A protein surface built from helices and flanking loops, with hydrophobic side chains lying among charged and polar ones, poses a problem of balance: a binder has to bury nonpolar surface while compensating the polar groups it strips of water. Here the surface belonged to an HSR domain-containing protein from Eutheria, and the binder was a nanobody. All structures and binding effects below were computed, and none was measured.

Target sequence: MFSIGQNKKISHEALLNHFKENKVEIANAITKPFPFLESLRDRSFITEDIYNKSQEAHRNLIPVEKVAYDVLCCLEKTFDRSLLQVLFSRVHLKEYPALIHSDKKLAPHKESRSHKNPPSTEARPACGRARQ

Starting nanobody: QVQLVESGGGLVQAGGSLRLSCAASGFTDDILEMGWYRQAPGKEREFVAAISVDGGSTYYADSVKGRFTISRDNAKNTVYLQMNSLKPEDTAVYYCAVYSLDLSRGPFVHVYWGQGTQVTVSS

The predicted pose of the binder on its target:
Amino acid sequence: MFSIGQNKKISHEALLNHFKENKVEIANAITKPFPFLESLRDRSFITEDIYNKSQEAHRNLIPVEKVAYDVLCCLEKTFDRSLLQVLFSRVHLKEYPALIHSDKKLAPHKESRSHKNPPSTEARPACGRARQ
Amino acid sequence: QVQLVESGGGLVQAGGSLRLSCAASGFTDDILEMGWYRQAPGKEREFVAAISVDGGSTYYADSVKGRFTISRDNAKNTVYLQMNSLKPEDTAVYYCAVYSLDLSRGPFVHVYWGQGTQVTVSS
């Protein structure tokens, strides 16, 4: 007899891979530093040093989305499911509504768009090169 | 396939009570939060109450705090809204909302909406 849990939870590896693949999309939703930086620091996902460096980068005119992306790269190294609960907390979803995807929009007028993505060309991995 | 089945709406006198329920099924990804929104005629949809699936934390709009109670049945993925001391301004269509991870589509969180259930509070 097996003890089978009624488990439909997504595996850690699937969550981590999805997080890795979507860091740019998450970062693009982070349109201002508060509450993103503060909630991560207050919950000990980033250190005070990372917090201060991120605030300084923003003061030095690095776009907030790029600052957020760099923070997400750091968080990837210690990824677990609890990070997603903070990233997708109610406070963040209120301030960063682009983190929410809804099917509710008028479909475009009956055109079909079959396509894969183009280009073919000079896509380069942003994170995998410049790791420290 | 995802389904949200709402029930419990109706007509009630001011000061009365109603209990809404919403049963969620067919989710293959983690549910993060379940809750209720409402929309009165000519107004935007507004937040009413929510419950976090993982910690059980509850959140309420100021206009309903102290009168409405949200709760969740862990075994059934069902959320309830107990509405007490109802006022005519609570008249609206109430929508169940479920926020879930969605690994198959771009951003990480997808919101699902029920069809809505009418609540009418007469004076």

Numbering runs sequentially along each chain, without an antibody scheme. Each round was compared with the baseline, the best design up to that point.

## Round 1: position 110

Mutating His110 to Asn in CDR3 left predicted affinity about the same, and the baseline stood. The histidine had rested against target His101 and Ser102, whereas asparagine only grazed target His101 and Lys104. The binder shifted and its Val111 lost a backbone hydrogen bond to target His101, at no evident net cost.

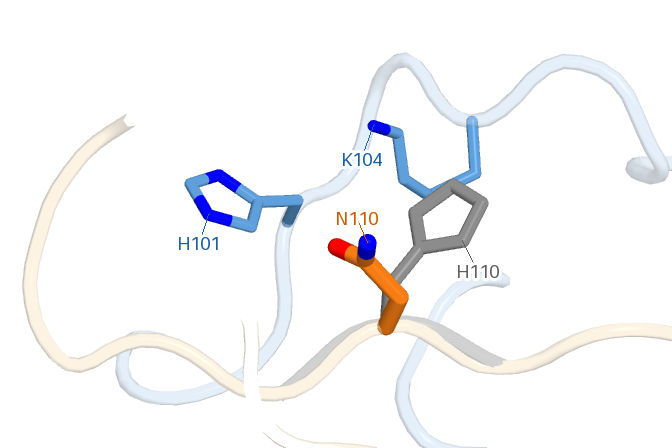
His110 to Asn beside target His101 and Lys104, with the old side chain gray, the new one orange and target residues blue. Each close-up shows one of several predicted models, with close polar atoms joined by dashes; the text goes by what most predictions agree on, which may be fewer bonds.

## Round 2: position 50

Ala50 to Leu in CDR2 raised predicted affinity and was carried forward. Leucine made less contact with target Arg90 than alanine had, so the benefit probably arose elsewhere. The binder resettled, bringing its framework Tyr37 against target Leu106 and its Glu44 into a salt bridge with target Lys105.

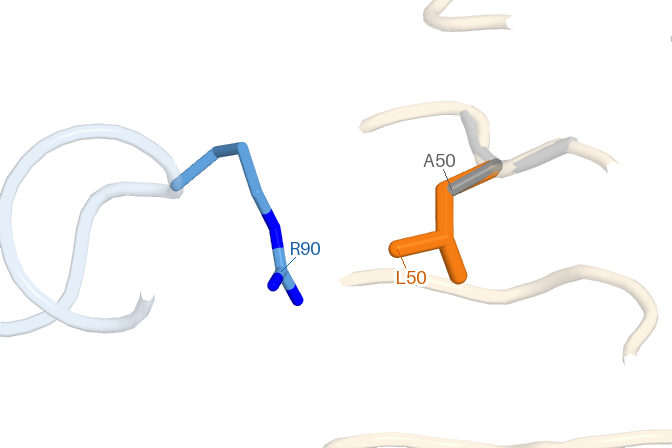
Ala50 to Leu, shown with target Arg90.

## Round 3: position 29

With Asp29 to Pro in CDR1, predicted affinity was far lower. The aspartate had lain against target Ile10, and the mutant could not be placed reliably on the target. Proline restricts the backbone and may have distorted the loop. Asp29 stayed.

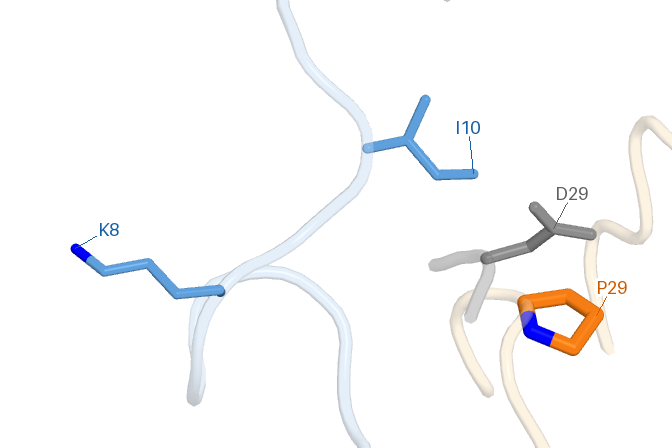
Asp29 to Pro, shown with target Lys8 and Ile10.

## Round 4: position 59

Tyr59 to Pro in CDR2 lowered predicted affinity sharply and was dropped. The tyrosine had leaned on target Arg90 and Arg113, a pairing that suits an aromatic ring. No trustworthy complex emerged for the mutant, so loss of the ring could not be separated from disruption of the backbone.

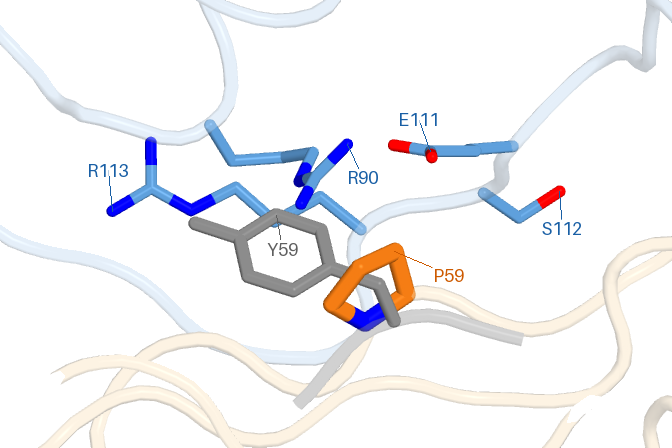
Tyr59 to Pro, overlaid on the earlier complex with target Arg90, Glu111, Ser112 and Arg113.

## Round 5: positions 103 and 107

Leu103 to Phe and Pro107 to Phe, both in CDR3, gave higher predicted affinity and entered the baseline. Pro107 had touched target Asn22, Glu25 and Ile26. Phe107 reached a broad, largely hydrophobic patch that included target Leu15, Phe19, Ile26, Leu84 and Phe88, a natural home for an aromatic ring. Phe103 kept leucine's contacts with target Ile10 and His18, adding Leu15 and a hydrogen bond from its backbone to His18. This round alone could not apportion the gain.

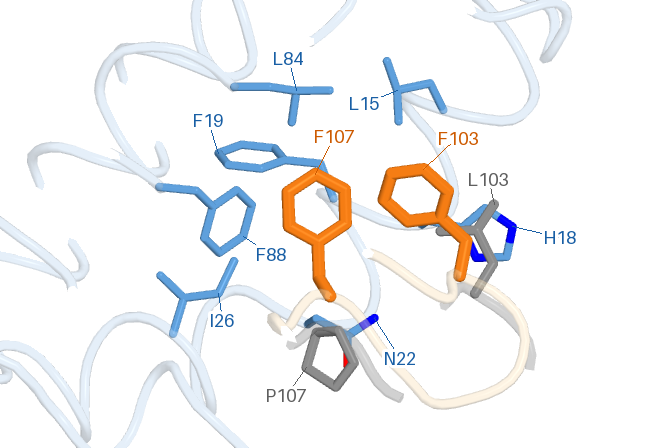
Pro107 to Phe and Leu103 to Phe, with target residues including Leu15, His18, Phe19 and Phe88.

## Round 6: position 55

Gly55 to Asp in CDR2 lowered predicted affinity and was not kept. Glycine had brushed target Met1, while aspartate found no lasting partner. As the binder moved, its Asp30 lost a hydrogen bond to the backbone of target Gly5, and its Leu32 left target Ile4. The loop may have needed glycine's flexibility or lack of charge.

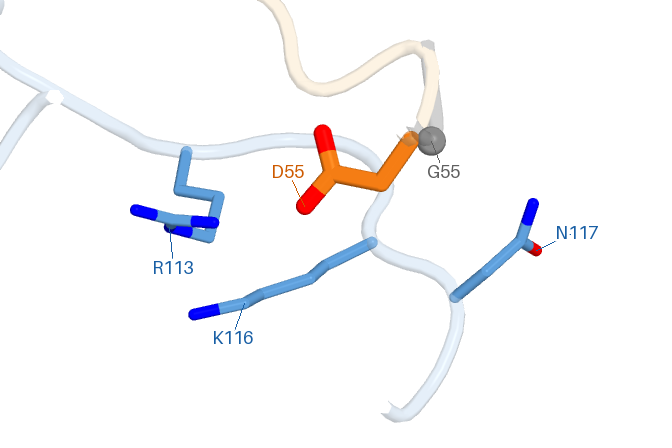
Gly55 to Asp, shown with target Arg113, Lys116 and Asn117.

## Round 7: positions 33 and 103

Glu33 to Gln in CDR1 came with the reversion Phe103 to Leu, and predicted affinity rose, so both were kept. Gln33 gave up the salt bridge to target Arg90 but still lay against it, and its amide, which can donate hydrogen bonds, engaged the backbone of target Phe88. Leu103 retained target Ile10 and His18, losing Leu15 and the hydrogen bond. Binder Asp30 also regained a salt bridge to target Arg81, lost in round 5. Neither mutation was tested alone.

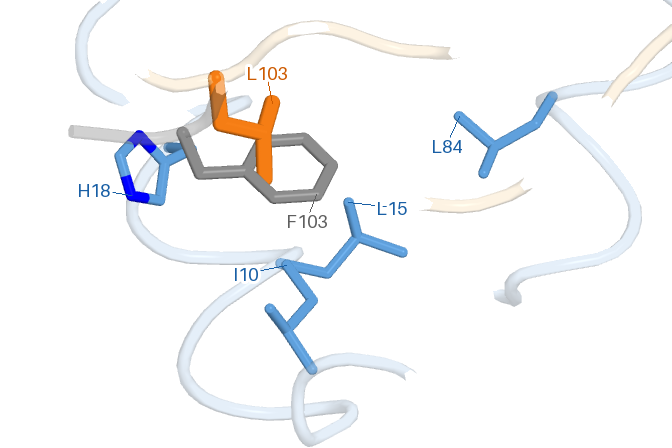
Phe103 to Leu, shown with target Ile10, Leu15, His18 and Leu84.

## Round 8: position 107

Reverting Phe107 to Pro made predicted affinity lower, so phenylalanine remained. Proline reached only target Asn22, Glu25 and Ile26, surrendering Leu15, His18, Phe19, Leu84 and Phe88. This single change isolated the value of Phe107, which most likely came from filling the hydrophobic patch.

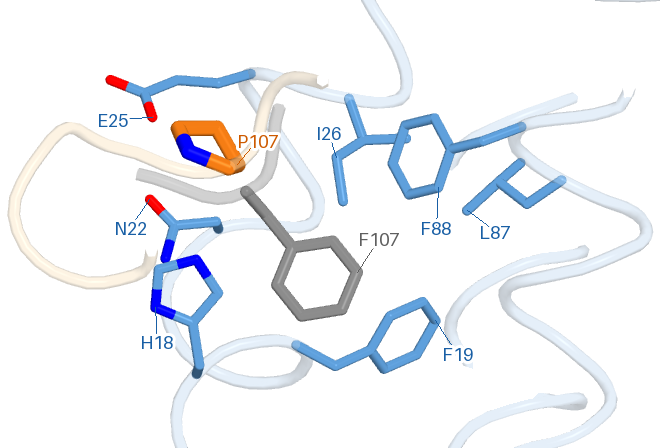
Phe107 to Pro, with target residues including Phe19, Asn22, Glu25, Ile26 and Phe88.

## Round 9: positions 52 and 109

Ser52 to Pro in CDR2 and Val109 to Ile in CDR3 made no appreciable difference to predicted affinity, and neither was adopted. Either residue at 52 only skimmed target Gln85. Ile109 reproduced valine's contacts with target Phe88, Leu93 and Ile100 and its backbone hydrogen bonds to target Leu99 and His101, so the extra carbon apparently added little.

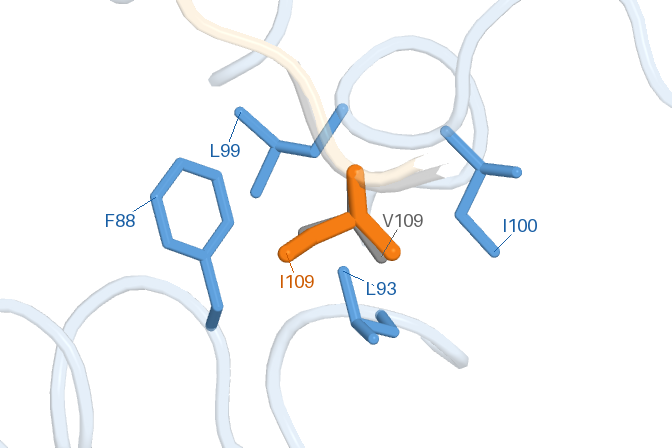
Val109 to Ile, shown with target Phe88, Leu93, Leu99 and Ile100.

## Round 10: position 106

After Gly106 to Leu in CDR3, predicted affinity fell steeply, and glycine was retained. It had lightly touched target His18, Asn22 and Glu25. Leucine pressed a nonpolar side chain against that charged glutamate, and binder Asp30, Leu32 and Leu101 all lost target Leu84. The added bulk or stiffness probably displaced the binder.

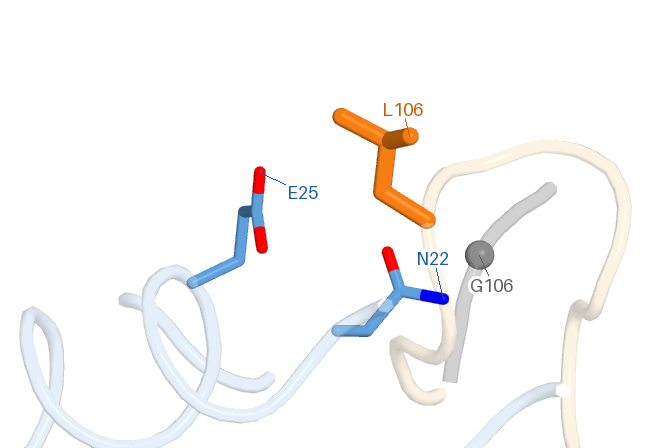
Gly106 to Leu, shown with target Asn22 and Glu25.

## Round 11: positions 101 and 105

Leu101 to Trp and Arg105 to Thr in CDR3 gave much lower predicted affinity and were discarded. Leu101 had sat against target Leu84 and Phe88; tryptophan kept Leu84 but traded Phe88 for Gln85, and binder Leu32 lost both hydrophobic partners. Thr105 met target His101 more fully than arginine had. An oversized indole was a plausible cause, though the pairing left that unproven.

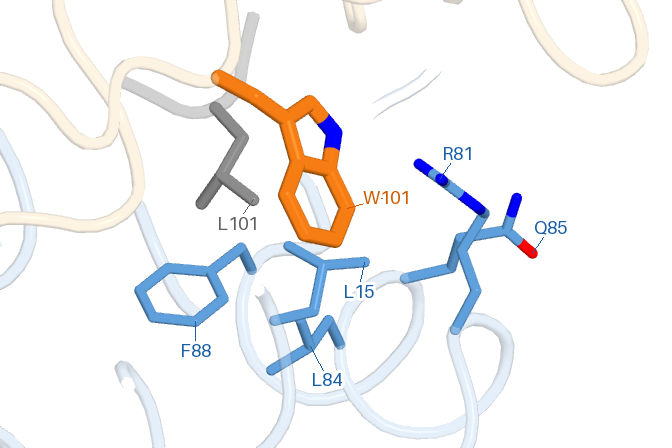
Leu101 to Trp, with target residues including Leu84, Gln85 and Phe88.

## Round 12: position 109

Val109 to Pro left predicted affinity essentially level, and valine stayed. Proline preserved the contacts with target Phe88 and Leu93 and the backbone hydrogen bond to target His101. It lost target Ile100 and the bond to target Leu99, consistent with its missing amide hydrogen. New contacts elsewhere, such as binder Phe108 with target Ile26, may have compensated.

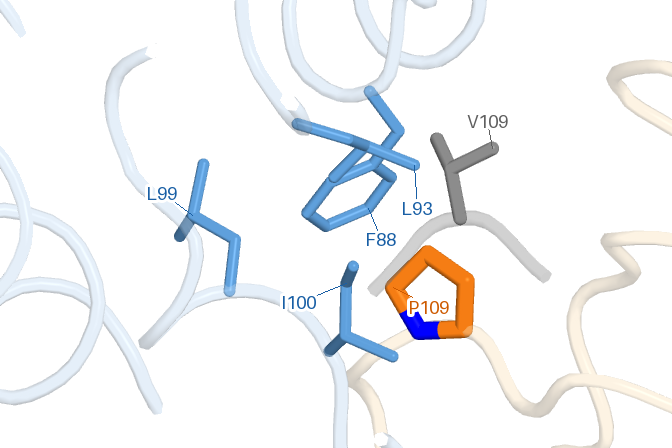
Val109 to Pro, shown with target Phe88, Leu93, Leu99 and Ile100.

## Round 13: position 32

Trimming Leu32 to Gly in CDR1 sent predicted affinity far lower, leaving the baseline unchanged. Leucine had covered target Leu84 and Phe88, whereas glycine held no consistent contact. Binder Phe47 and Asp54 also parted from target Arg90 and Gln85, respectively. The leucine appeared to anchor CDR1 on the hydrophobic patch.

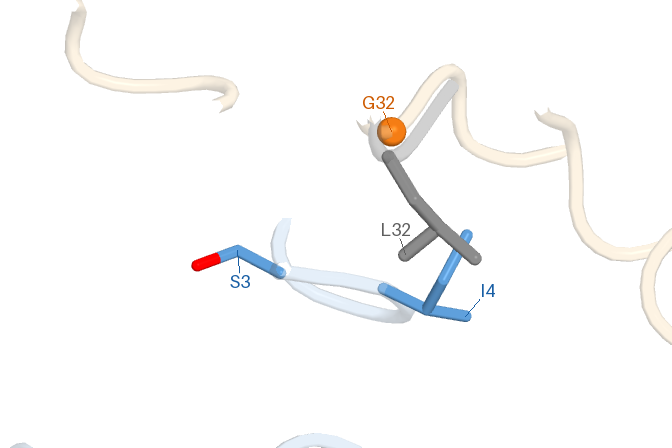
Leu32 to Gly, shown with target Ser3 and Ile4.

## Round 14: position 108

With Phe108 to Gln in CDR3, predicted affinity hardly moved, and the mutation was not retained. The ring had contacted target Glu25, Leu99 and His101. Glutamine kept the latter two and hydrogen-bonded to target His101 and the backbone of target Ala98, while binder His110 lost its bond to the His101 backbone. These changes seemed to cancel.

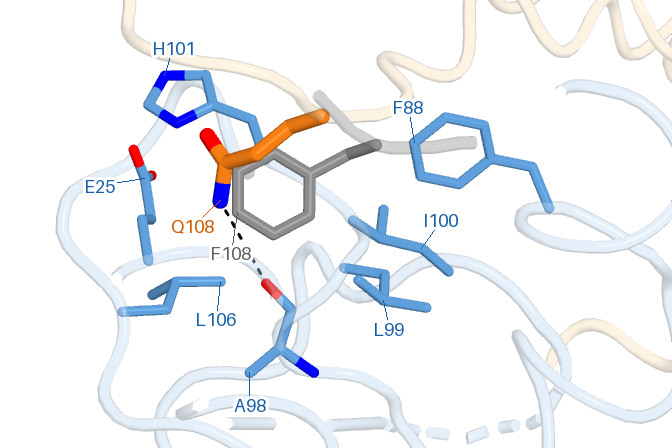
Phe108 to Gln, with target residues including Glu25, Ala98, Leu99 and His101.

## Round 15: positions 99 and 101

Tyr99 to Leu and Leu101 to Asp in CDR3 greatly lowered predicted affinity and were rejected. Tyr99 had contacted target Leu93, and Leu101 target Leu84 and Phe88, but the mutant had no dependable binding geometry. Burying a carboxylate against that patch would be costly, although losing the tyrosine could also have mattered.

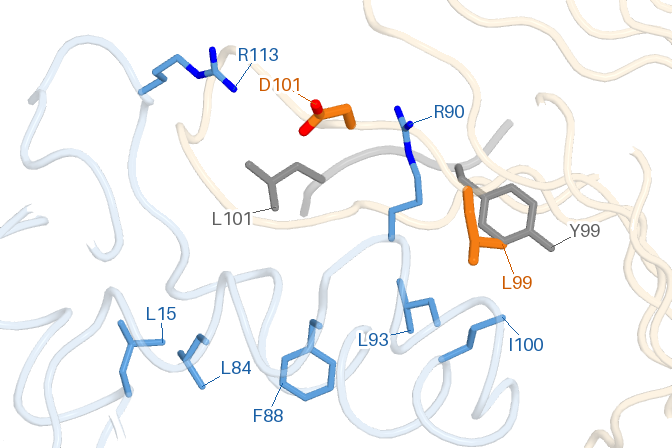
Tyr99 to Leu and Leu101 to Asp, with target residues including Leu84, Phe88 and Leu93.

## Round 16: position 103

Leu103 to Thr yielded higher predicted affinity and joined the baseline. Threonine touched the same target residues, Ile10 and His18, so local contacts did not explain the gain. The smaller side chain may have let the binder reseat: its Thr28 formed a backbone hydrogen bond with target Ile10, and its framework Tyr37 and Phe47 met target Leu106 and Glu111, respectively.

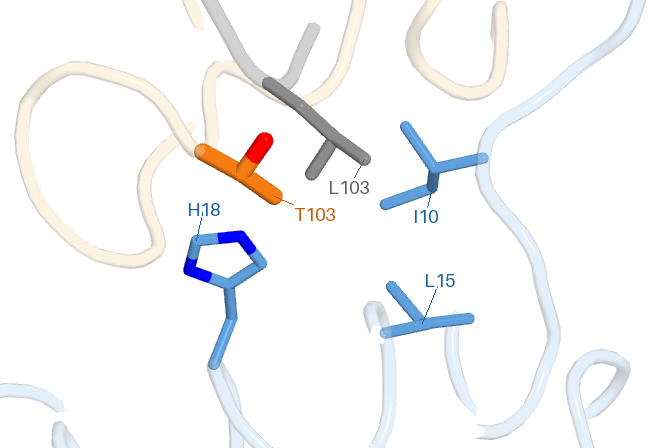
Leu103 to Thr, shown with target Ile10, Leu15 and His18.

## Round 17: positions 32 and 55

Combining Leu32 to Ile with Gly55 to Asp lowered predicted affinity, and the baseline held. Isoleucine maintained the contacts with target Leu84 and Phe88. Aspartate had no stable partner where glycine had grazed target His115 and Asn117, and binder Thr58 lost a backbone hydrogen bond to target Ser114. Round 6 made Asp55 the likelier cause, without clearing Ile32.

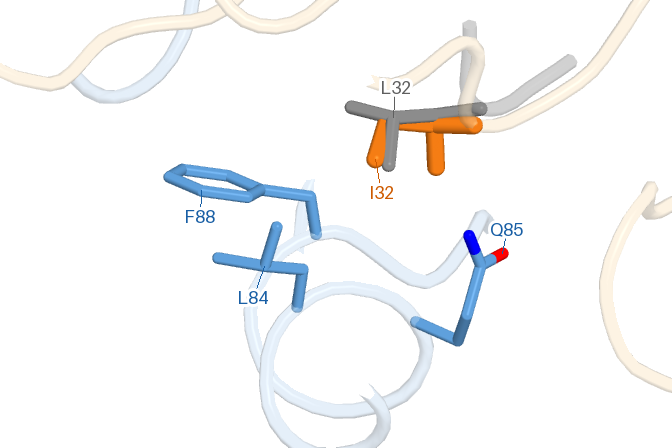
Leu32 to Ile, shown with target Leu84, Gln85 and Phe88.

## The resulting design

The best design was that of round 16, with far higher predicted affinity than the start and a confidently modelled interface. It carried Glu33 to Gln, Ala50 to Leu, Leu103 to Thr and Pro107 to Phe.

Final nanobody: QVQLVESGGGLVQAGGSLRLSCAASGFTDDILQMGWYRQAPGKEREFVALISVDGGSTYYADSVKGRFTISRDNAKNTVYLQMNSLKPEDTAVYYCAVYSLDTSRGFFVHVYWGQGTQVTVSS

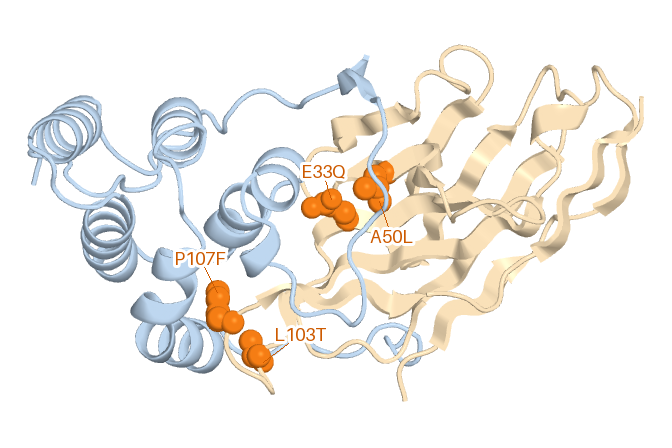
The whole final complex, with the target pale blue, the binder pale orange and side chains that differ from the start as orange spheres.

The predictions favored a binder that covered the hydrophobic patch around target Leu84 and Phe88, with an aromatic ring at binder position 107 and medium aliphatic side chains at 32 and 101. Binder position 109 extended this cover to target Leu93 and paired with the backbone of target His101, accepting valine, isoleucine or proline.

Around that core, the favored design had leucine at 50, small threonine at 103, Tyr59 against target arginines, Asp30 paired with target Lys9 and Arg81, and Gln33 bonded to the target backbone, though the last two were never tested in isolation. Binder positions 108 and 110 tolerated polar amides.

The predictions disfavored proline at binder positions 29 and 59, removal of the side chain at 32, and replacement of the glycines at 55 and 106 by aspartate and leucine, respectively. On the evidence of paired mutations, they also argued against a bulky or charged residue at 101.